Design review: a minibinder against glutathione S-transferase

The target is glutathione S-transferase from Sporadotrichida.

Target sequence: MKLYYFDIYGRAESIRILAAHAKLELTNEYITGEKLGEMKAAGLLEFGQVPMLEVDGKKLVQSWAILRYLGRQHGYYPSDAETAWKIDSTIDACEDYLNNYFKYQFEKDEEKKKALWENFTKFLPNWLAAIEKRLINNESQNYLVGSKATIADFALGLIGFNCLLNEANPSYADTLPFIEKHEVLKAYATHWKTELGDYLASRPQPRPF

Starting binder sequence: GSSSALEEFAKLFKILIKKVTNIEQVEELLRKLDESADEVYDIITENGFNENDFFLLFYVVDKFERKLRKLLERFKKQ

Folding the sequences together gives this model.
Amino acid sequence: MKLYYFDIYGRAESIRILAAHAKLELTNEYITGEKLGEMKAAGLLEFGQVPMLEVDGKKLVQSWAILRYLGRQHGYYPSDAETAWKIDSTIDACEDYLNNYFKYQFEKDEEKKKALWENFTKFLPNWLAAIEKRLINNESQNYLVGSKATIADFALGLIGFNCLLNEANPSYADTLPFIEKHEVLKAYATHWKTELGDYLASRPQPRPF
Amino acid sequence: GSSSALEEFAKLFKILIKKVTNIEQVEELLRKLDESADEVYDIITENGFNENDFFLLFYVVDKFERKLRKLLERFKKQ
């Protein structure tokens, strides 16, 4: 498989995590702004954005849809309605995180940026508590859903390994205190650091997200 | 367009970073990096919001800032 994206973790990281966990061959085709413009002009990007996954003559777009496609193929996304809902609602929560954080991160106006940070620090405690409660209530605290890996774990891995647990992330020091009291979530994170240890050690670093 | 501005910004700073030889030049280039990044940001926002352009801009700024801060430390040791 060939993944077209920037040389950052970003929205592609859950796809890379899945590929590493499933031991799939994934080639990163790192692109620049010039190449992105060329791909858009050539009609290679259905919605004008990356990541784009080239697999079996297909050009798949939309990072969470790509994750679901691969998850279905490789046994990480069961079709049972209740199990799928638990997975999908976790992915939607991860999207909520990304929207709240990157709206702040990309804001240039100091006054607006300060207000967005204040909103994010009200959002974050509730978000962490909700995710941890799912882990506490699950049959295994090493997985968000069920007793083995699903794409919910890979989506949450993106949030953790791009942002909350990434020492190179600009907000790492400021968000770390919010995580301190969440012992079950920290143990979950430790499990996934071990499970993905070779991948995490080998990925490009430092990257801010 | 936004992609062109980003690419010219990246090309320029690749060249400028290789030419610095002292602390004063590194500090000046850090200021120029911030100012040039603001200009590219304004171009991106004028052409409509595109998440890819923002991710790329902030990555490129972080990359060059890290390189300049490493150079700054190296020159302070001399």

All structures and binding outcomes here are computed predictions, not assay results.

Round 1. Ser4Arg: predicted binding holds steady versus the template, meaning the best design so far. Neither side chain makes a lasting target contact from this spot on the binder's first helix, which probably explains the indifference. The edit is dropped.

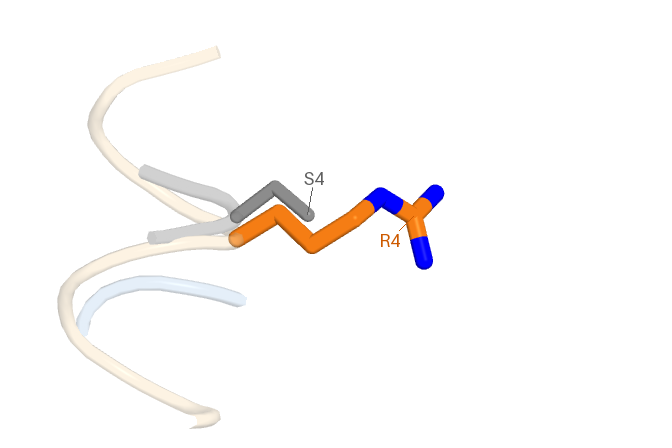
Ser4Arg, with the old side chain gray and the new one orange; target residues, blue in close-ups, are too distant to appear here. Here and below, any dashes link polar atoms that lie close in one sampled model; the text goes by what most predictions agree on, which may be fewer bonds.

Round 2. With Ser4Arg+Glu51Arg, predicted affinity worsens sharply. Position 4 again stays clear of the target, while on the binder's third helix Arg51 replaces a salt bridge to target Arg11 with a like charge. Since Ser4Arg alone is neutral, the likely cause is repulsion in a template that offers Arg11 no other acidic partner.

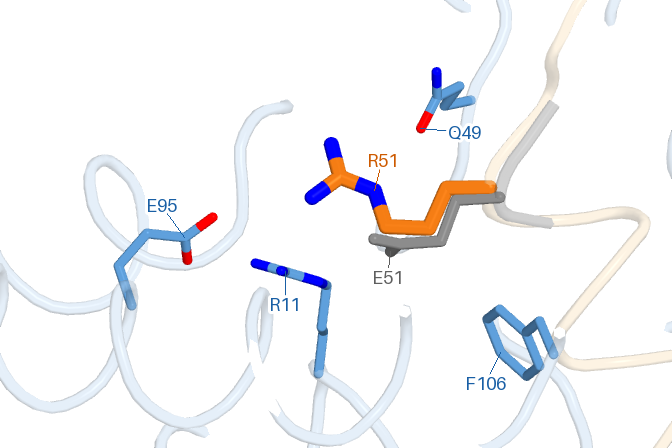
Glu51Arg among target Arg11, Gln49, Glu95 and Phe106.

Round 3. The Asn50Thr+Glu51Leu variant is predicted to bind far worse. Binder Asn50, in a loop, only grazes target Lys40, Gly48 and Gln49, whereas Glu51 pairs with target Arg11. Leucine cannot form that salt bridge, but the variant has no reliable placement and the two edits cannot be separated.

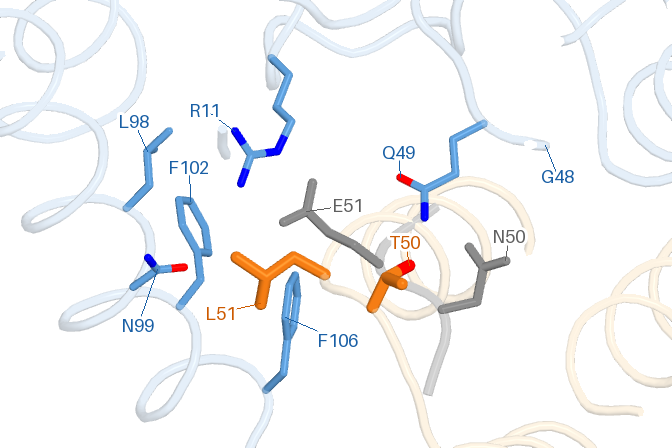
Asn50Thr+Glu51Leu near target Arg11, Gly48, Gln49 and Phe102.

Round 4. According to the structural model, Glu7Asp+Asp53Leu+Phe55Glu increases binding. On the first helix, the shorter Asp7 gains hydrogen bonds to the backbone of target Gly33 and Glu34, though it remains near the latter's negative charge. On the third, position 53 only brushes target Leu36 before and after. Glu55 keeps the old ring's contacts with target Ile8, Phe106 and Phe209, exchanges Phe102 for Phe6, and hydrogen-bonds to target Tyr5. The added hydrogen bonds may explain the gain, but no edit is isolated. All three enter the template.

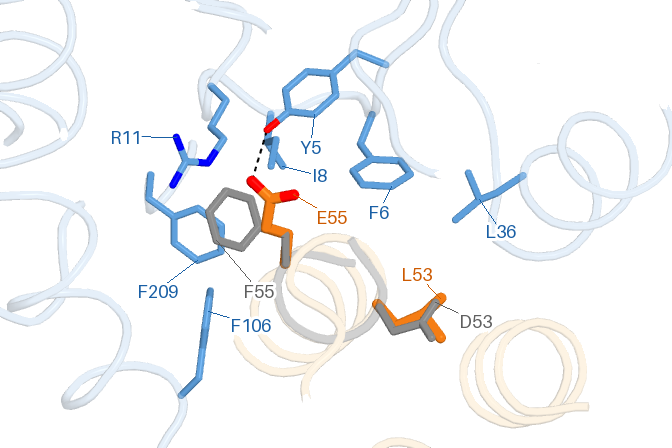
Asp53Leu+Phe55Glu with target Tyr5, Phe6, Ile8, Leu36 and Phe106.

Round 5. Asp7Tyr+Asp38Asn+Phe58Trp: modelled binding deteriorates greatly versus the template. Tyr7 loses the backbone hydrogen bonds to target Gly33 and Glu34, while position 38, on the second helix, stays at the edge of target Lys108. Trp58 reaches further, adding target Gln105, Pro170 and Pro208. The wider contact may fail to repay the lost bonds, or the bulk may itself be unwelcome.

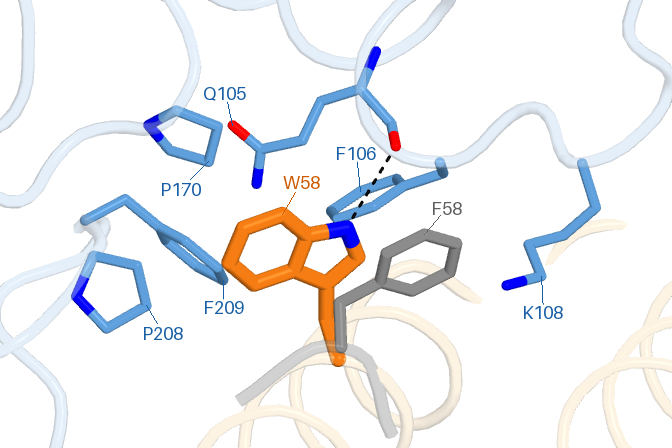
Phe58Trp beside target Gln105, Phe106, Pro170, Pro208 and Phe209.

Round 6. With Glu51Arg+Arg66Tyr, predicted affinity improves. Arg51 gives up the salt bridge to target Arg11 and hydrogen-bonds to target Gln49, while binder Glu55 leaves target Tyr5 to pair with Arg11. That substitute acid, absent in round 2, plausibly makes the same charge reversal tolerable. Further along the third helix, Tyr66 rests against target Ala168 and Pro206, replacing a hydrogen bond to the Ala168 backbone. Either edit could supply the gain, and both are carried forward.

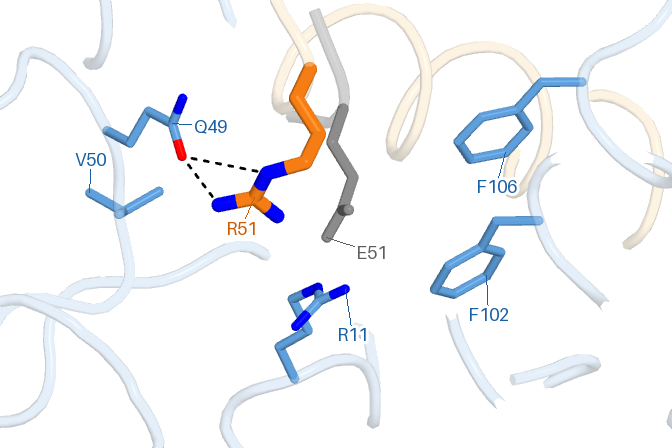
Glu51Arg with target Arg11, Gln49 and Val50.

Round 7. The Phe58Tyr variant is expected to bind about as well as the template. The ring still lies against target Phe106, and its hydroxyl adds a hydrogen bond to that residue's backbone. The bond perhaps only offsets the cost of taking the hydroxyl out of water. Binder Phe58 stays.

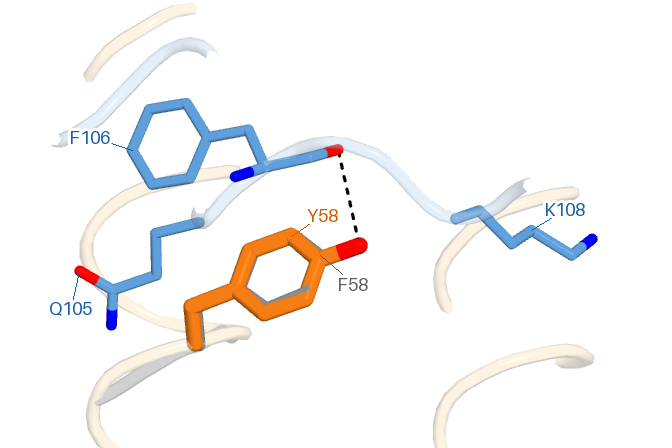
Phe58Tyr next to target Gln105, Phe106 and Lys108.

Round 8. According to the model, Tyr59Leu greatly decreases binding. This third-helix tyrosine spans target Ile8, Arg207, Pro208 and Phe209, whereas leucine reaches only Ile8. Other contacts shift too: binder Glu55 returns from target Arg11 to Tyr5, and binder Asp62 loses target Gln105 and Pro170. The long aromatic side chain appears to brace the helix against the target's C-terminal loop.

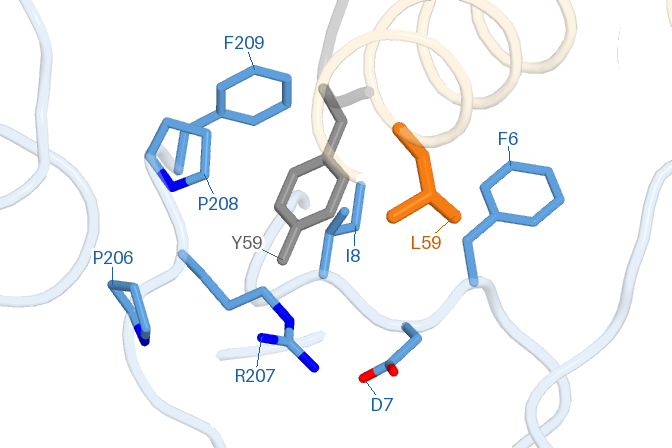
Tyr59Leu facing target Ile8, Arg207, Pro208 and Phe209.

Round 9. Asn52Phe+Glu55Phe: computed binding deteriorates severely, leaving no trustworthy complex. In the template, binder Asn52 sits among target Phe6, Leu36 and Gln49 and hydrogen-bonds to the Val50 backbone, while binder Glu55 pairs with target Arg11. Phenylalanine side chains can make neither polar interaction, a likely reason for the loss.

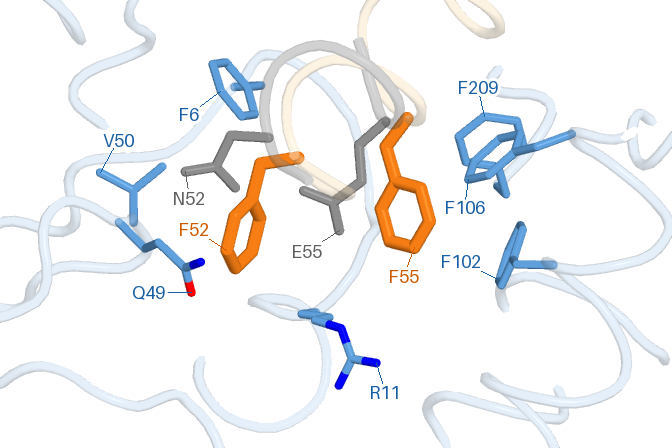
Asn52Phe+Glu55Phe among target Phe6, Arg11, Gln49 and Val50.

Round 10. With Asn52Asp, predicted affinity improves. Aspartate, nearly the same shape, keeps target Phe6, Gln49 and the hydrogen bond to the Val50 backbone, and now nestles against Val50 instead of Leu36. Binder Arg51 also gains a bond to that backbone, and binder Asp7 meets target Thr32. The new charge may help orient Arg51 and offset the positive charge nearby. This edit earns the credit alone and joins the template.

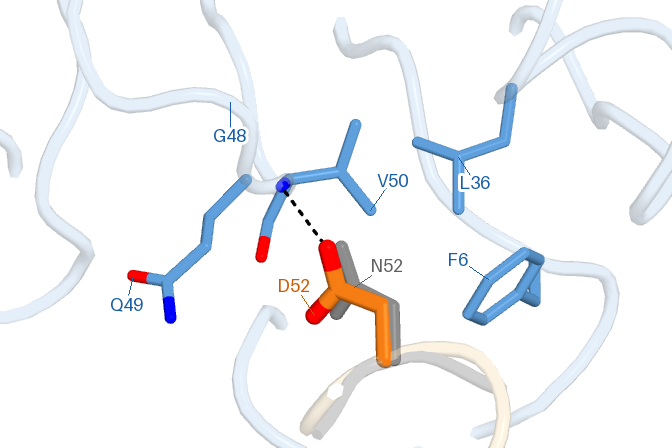
Asn52Asp with target Phe6, Leu36, Gln49 and Val50.

Round 11. The Asp52Lys+Tyr59Glu variant is predicted to bind far worse and cannot be placed with confidence. A long cation replaces the compact acid at target Val50, and an acid replaces the ring lying across the target's C-terminal loop. Either could plausibly undo the interface.

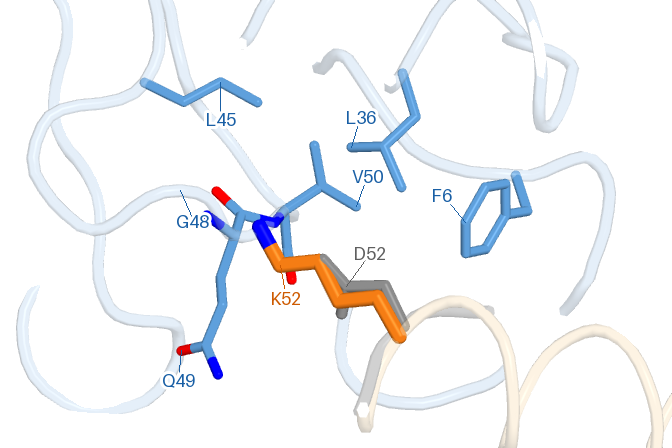
Asp52Lys, overlaid on the template's pose, near target Phe6, Gln49 and Val50.

Round 12. In the model, Asp7Ser+Glu55Leu+Tyr59Phe decreases binding steeply, and no dependable arrangement emerges. The edits remove the aspartate bonded to target Gly33 and Glu34, the acid paired with target Arg11, and the hydroxyl of binder Tyr59. Leaving binder Arg51 beside target Arg11 without the bridging acid is one plausible cause. Whether the hydroxyl matters remains unresolved.

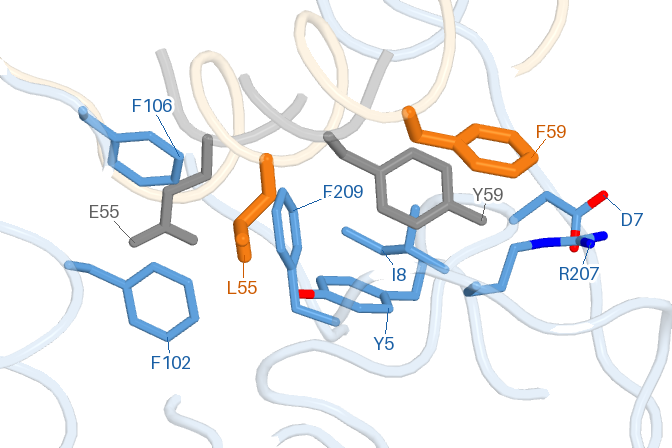
Glu55Leu+Tyr59Phe amid target Tyr5, Ile8, Phe106, Arg207 and Phe209.

Round 13. Phe58Trp+Tyr59Arg: predicted binding falls far below the template's. The original rings contact target Phe106 and the patch from Ile8 to the C-terminal loop, respectively. The variant's placement is too uncertain to show new contacts. Losing the tyrosine is a reasonable suspect after round 8, although tryptophan also features in the loss of round 5.

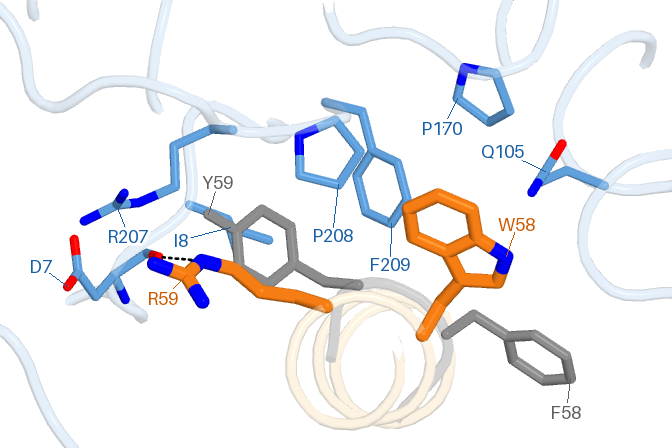
Phe58Trp+Tyr59Arg with target Ile8, Gln105, Pro170, Arg207 and Phe209.

Round 14. With Ser3Gly+Lys63Leu, computed affinity improves. Near the binder's N-terminus, Gly3 only skims target Gly33, where serine sits against it. On the third helix, Leu63 keeps target Pro208 and adds Pro206. A nonpolar side chain probably suits these proline rings better than lysine, though the glycine may also contribute. Both edits enter the template.

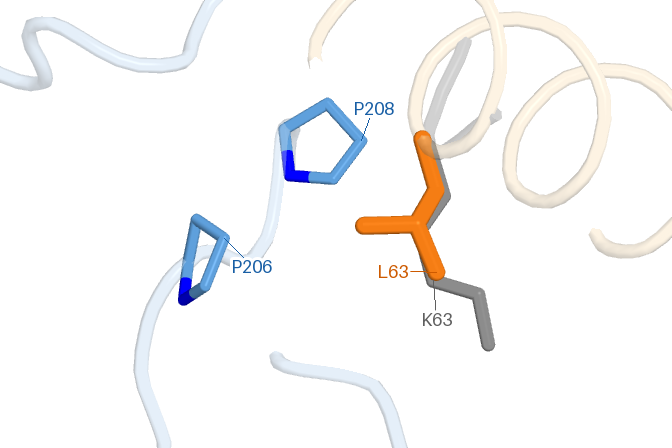
Lys63Leu beside target Pro206 and Pro208.

Round 15. The Lys67Leu variant is predicted to bind far worse, with no credible docked position. Binder Lys67, one helical turn past Leu63, scarcely reaches target Pro206, so the contacts do not explain the loss.

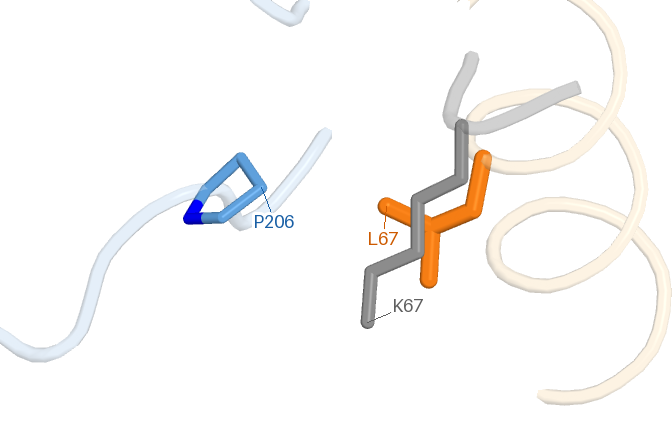
Lys67Leu, overlaid on the template's pose, near target Pro206.

Round 16. According to the model, Phe58Met leaves binding essentially unaffected. Methionine lies against target Phe106 as the ring does, while binder Phe54 regains that residue and binder Leu63 loses target Pro206. A moderately sized hydrophobic group seems sufficient here. The template is unchanged.

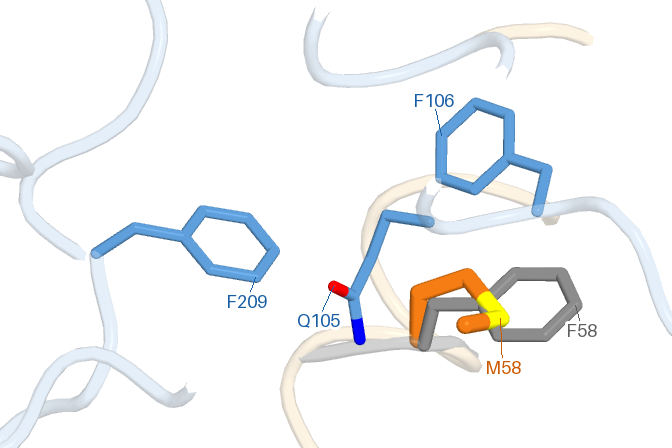
Phe58Met with target Gln105, Phe106 and Phe209.

Round 17. Asp7Glu+Asp62Glu: predicted binding deteriorates. Glu7 keeps a hydrogen bond to target Thr32 but loses those to the Gly33 and Glu34 backbone. Glu62 still touches target Pro170 and Pro208, although binder Leu63 slips off target Pro206. Both charges are preserved, so length is the likely problem, perhaps chiefly at position 7.

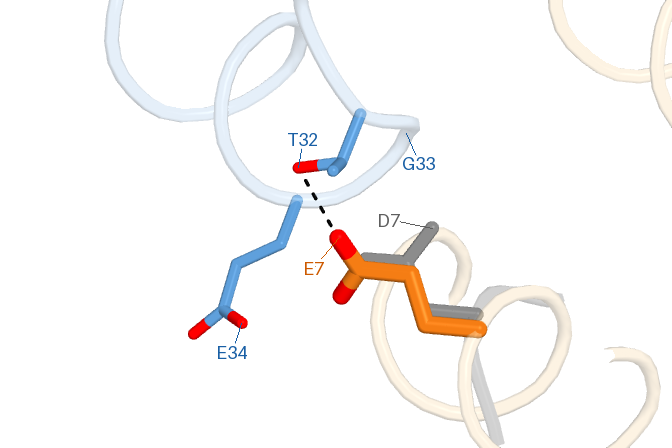
Asp7Glu beside target Thr32, Gly33 and Glu34.

The best design is the template from round 14, carrying Ser3Gly+Glu7Asp+Glu51Arg+Asn52Asp+Asp53Leu+Phe55Glu+Lys63Leu+Arg66Tyr. It is predicted to bind far better than the start, with a confidently modelled interface.

Final sequence: GSGSALDEFAKLFKILIKKVTNIEQVEELLRKLDESADEVYDIITENGFNRDLFELLFYVVDLFEYKLRKLLERFKKQ

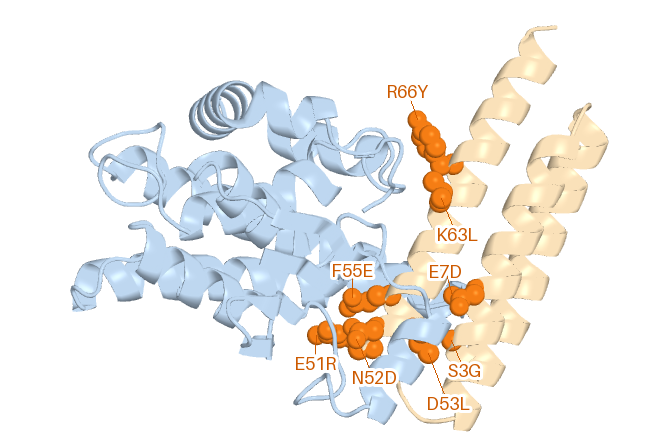
The final complex, with the target pale blue, the binder pale orange and side chains that differ from the start as orange spheres.

The predictions favor a binder whose third helix carries most of the interface. At one end they favor polar groups: a compact Asp52 at the backbone of target Val50, and Glu55 paired with target Arg11. Binder Arg51 bonds to target Gln49 and Val50, but appears acceptable only with that bridging acid present.

Further along, they favor aromatic and nonpolar contact: Leu56 on target Phe6, Tyr59 across target Ile8 and Arg207 to Phe209, Leu63 on target Pro206 and Pro208, and Tyr66 on target Ala168 and Pro206. Position 58 accepts phenylalanine, tyrosine or methionine against target Phe106. From the other helices, a short Asp7 bonds to target Thr32 through Glu34, and Asp38 and Asp42 pair with target Lys108.

The predictions disfavor leucine at binder positions 59 and 67, and leaving target Arg11 without an acidic partner. On the weaker evidence of combined edits, they also disfavor large side chains at 52, charges at 59, tryptophan at 58, and replacing Asp7.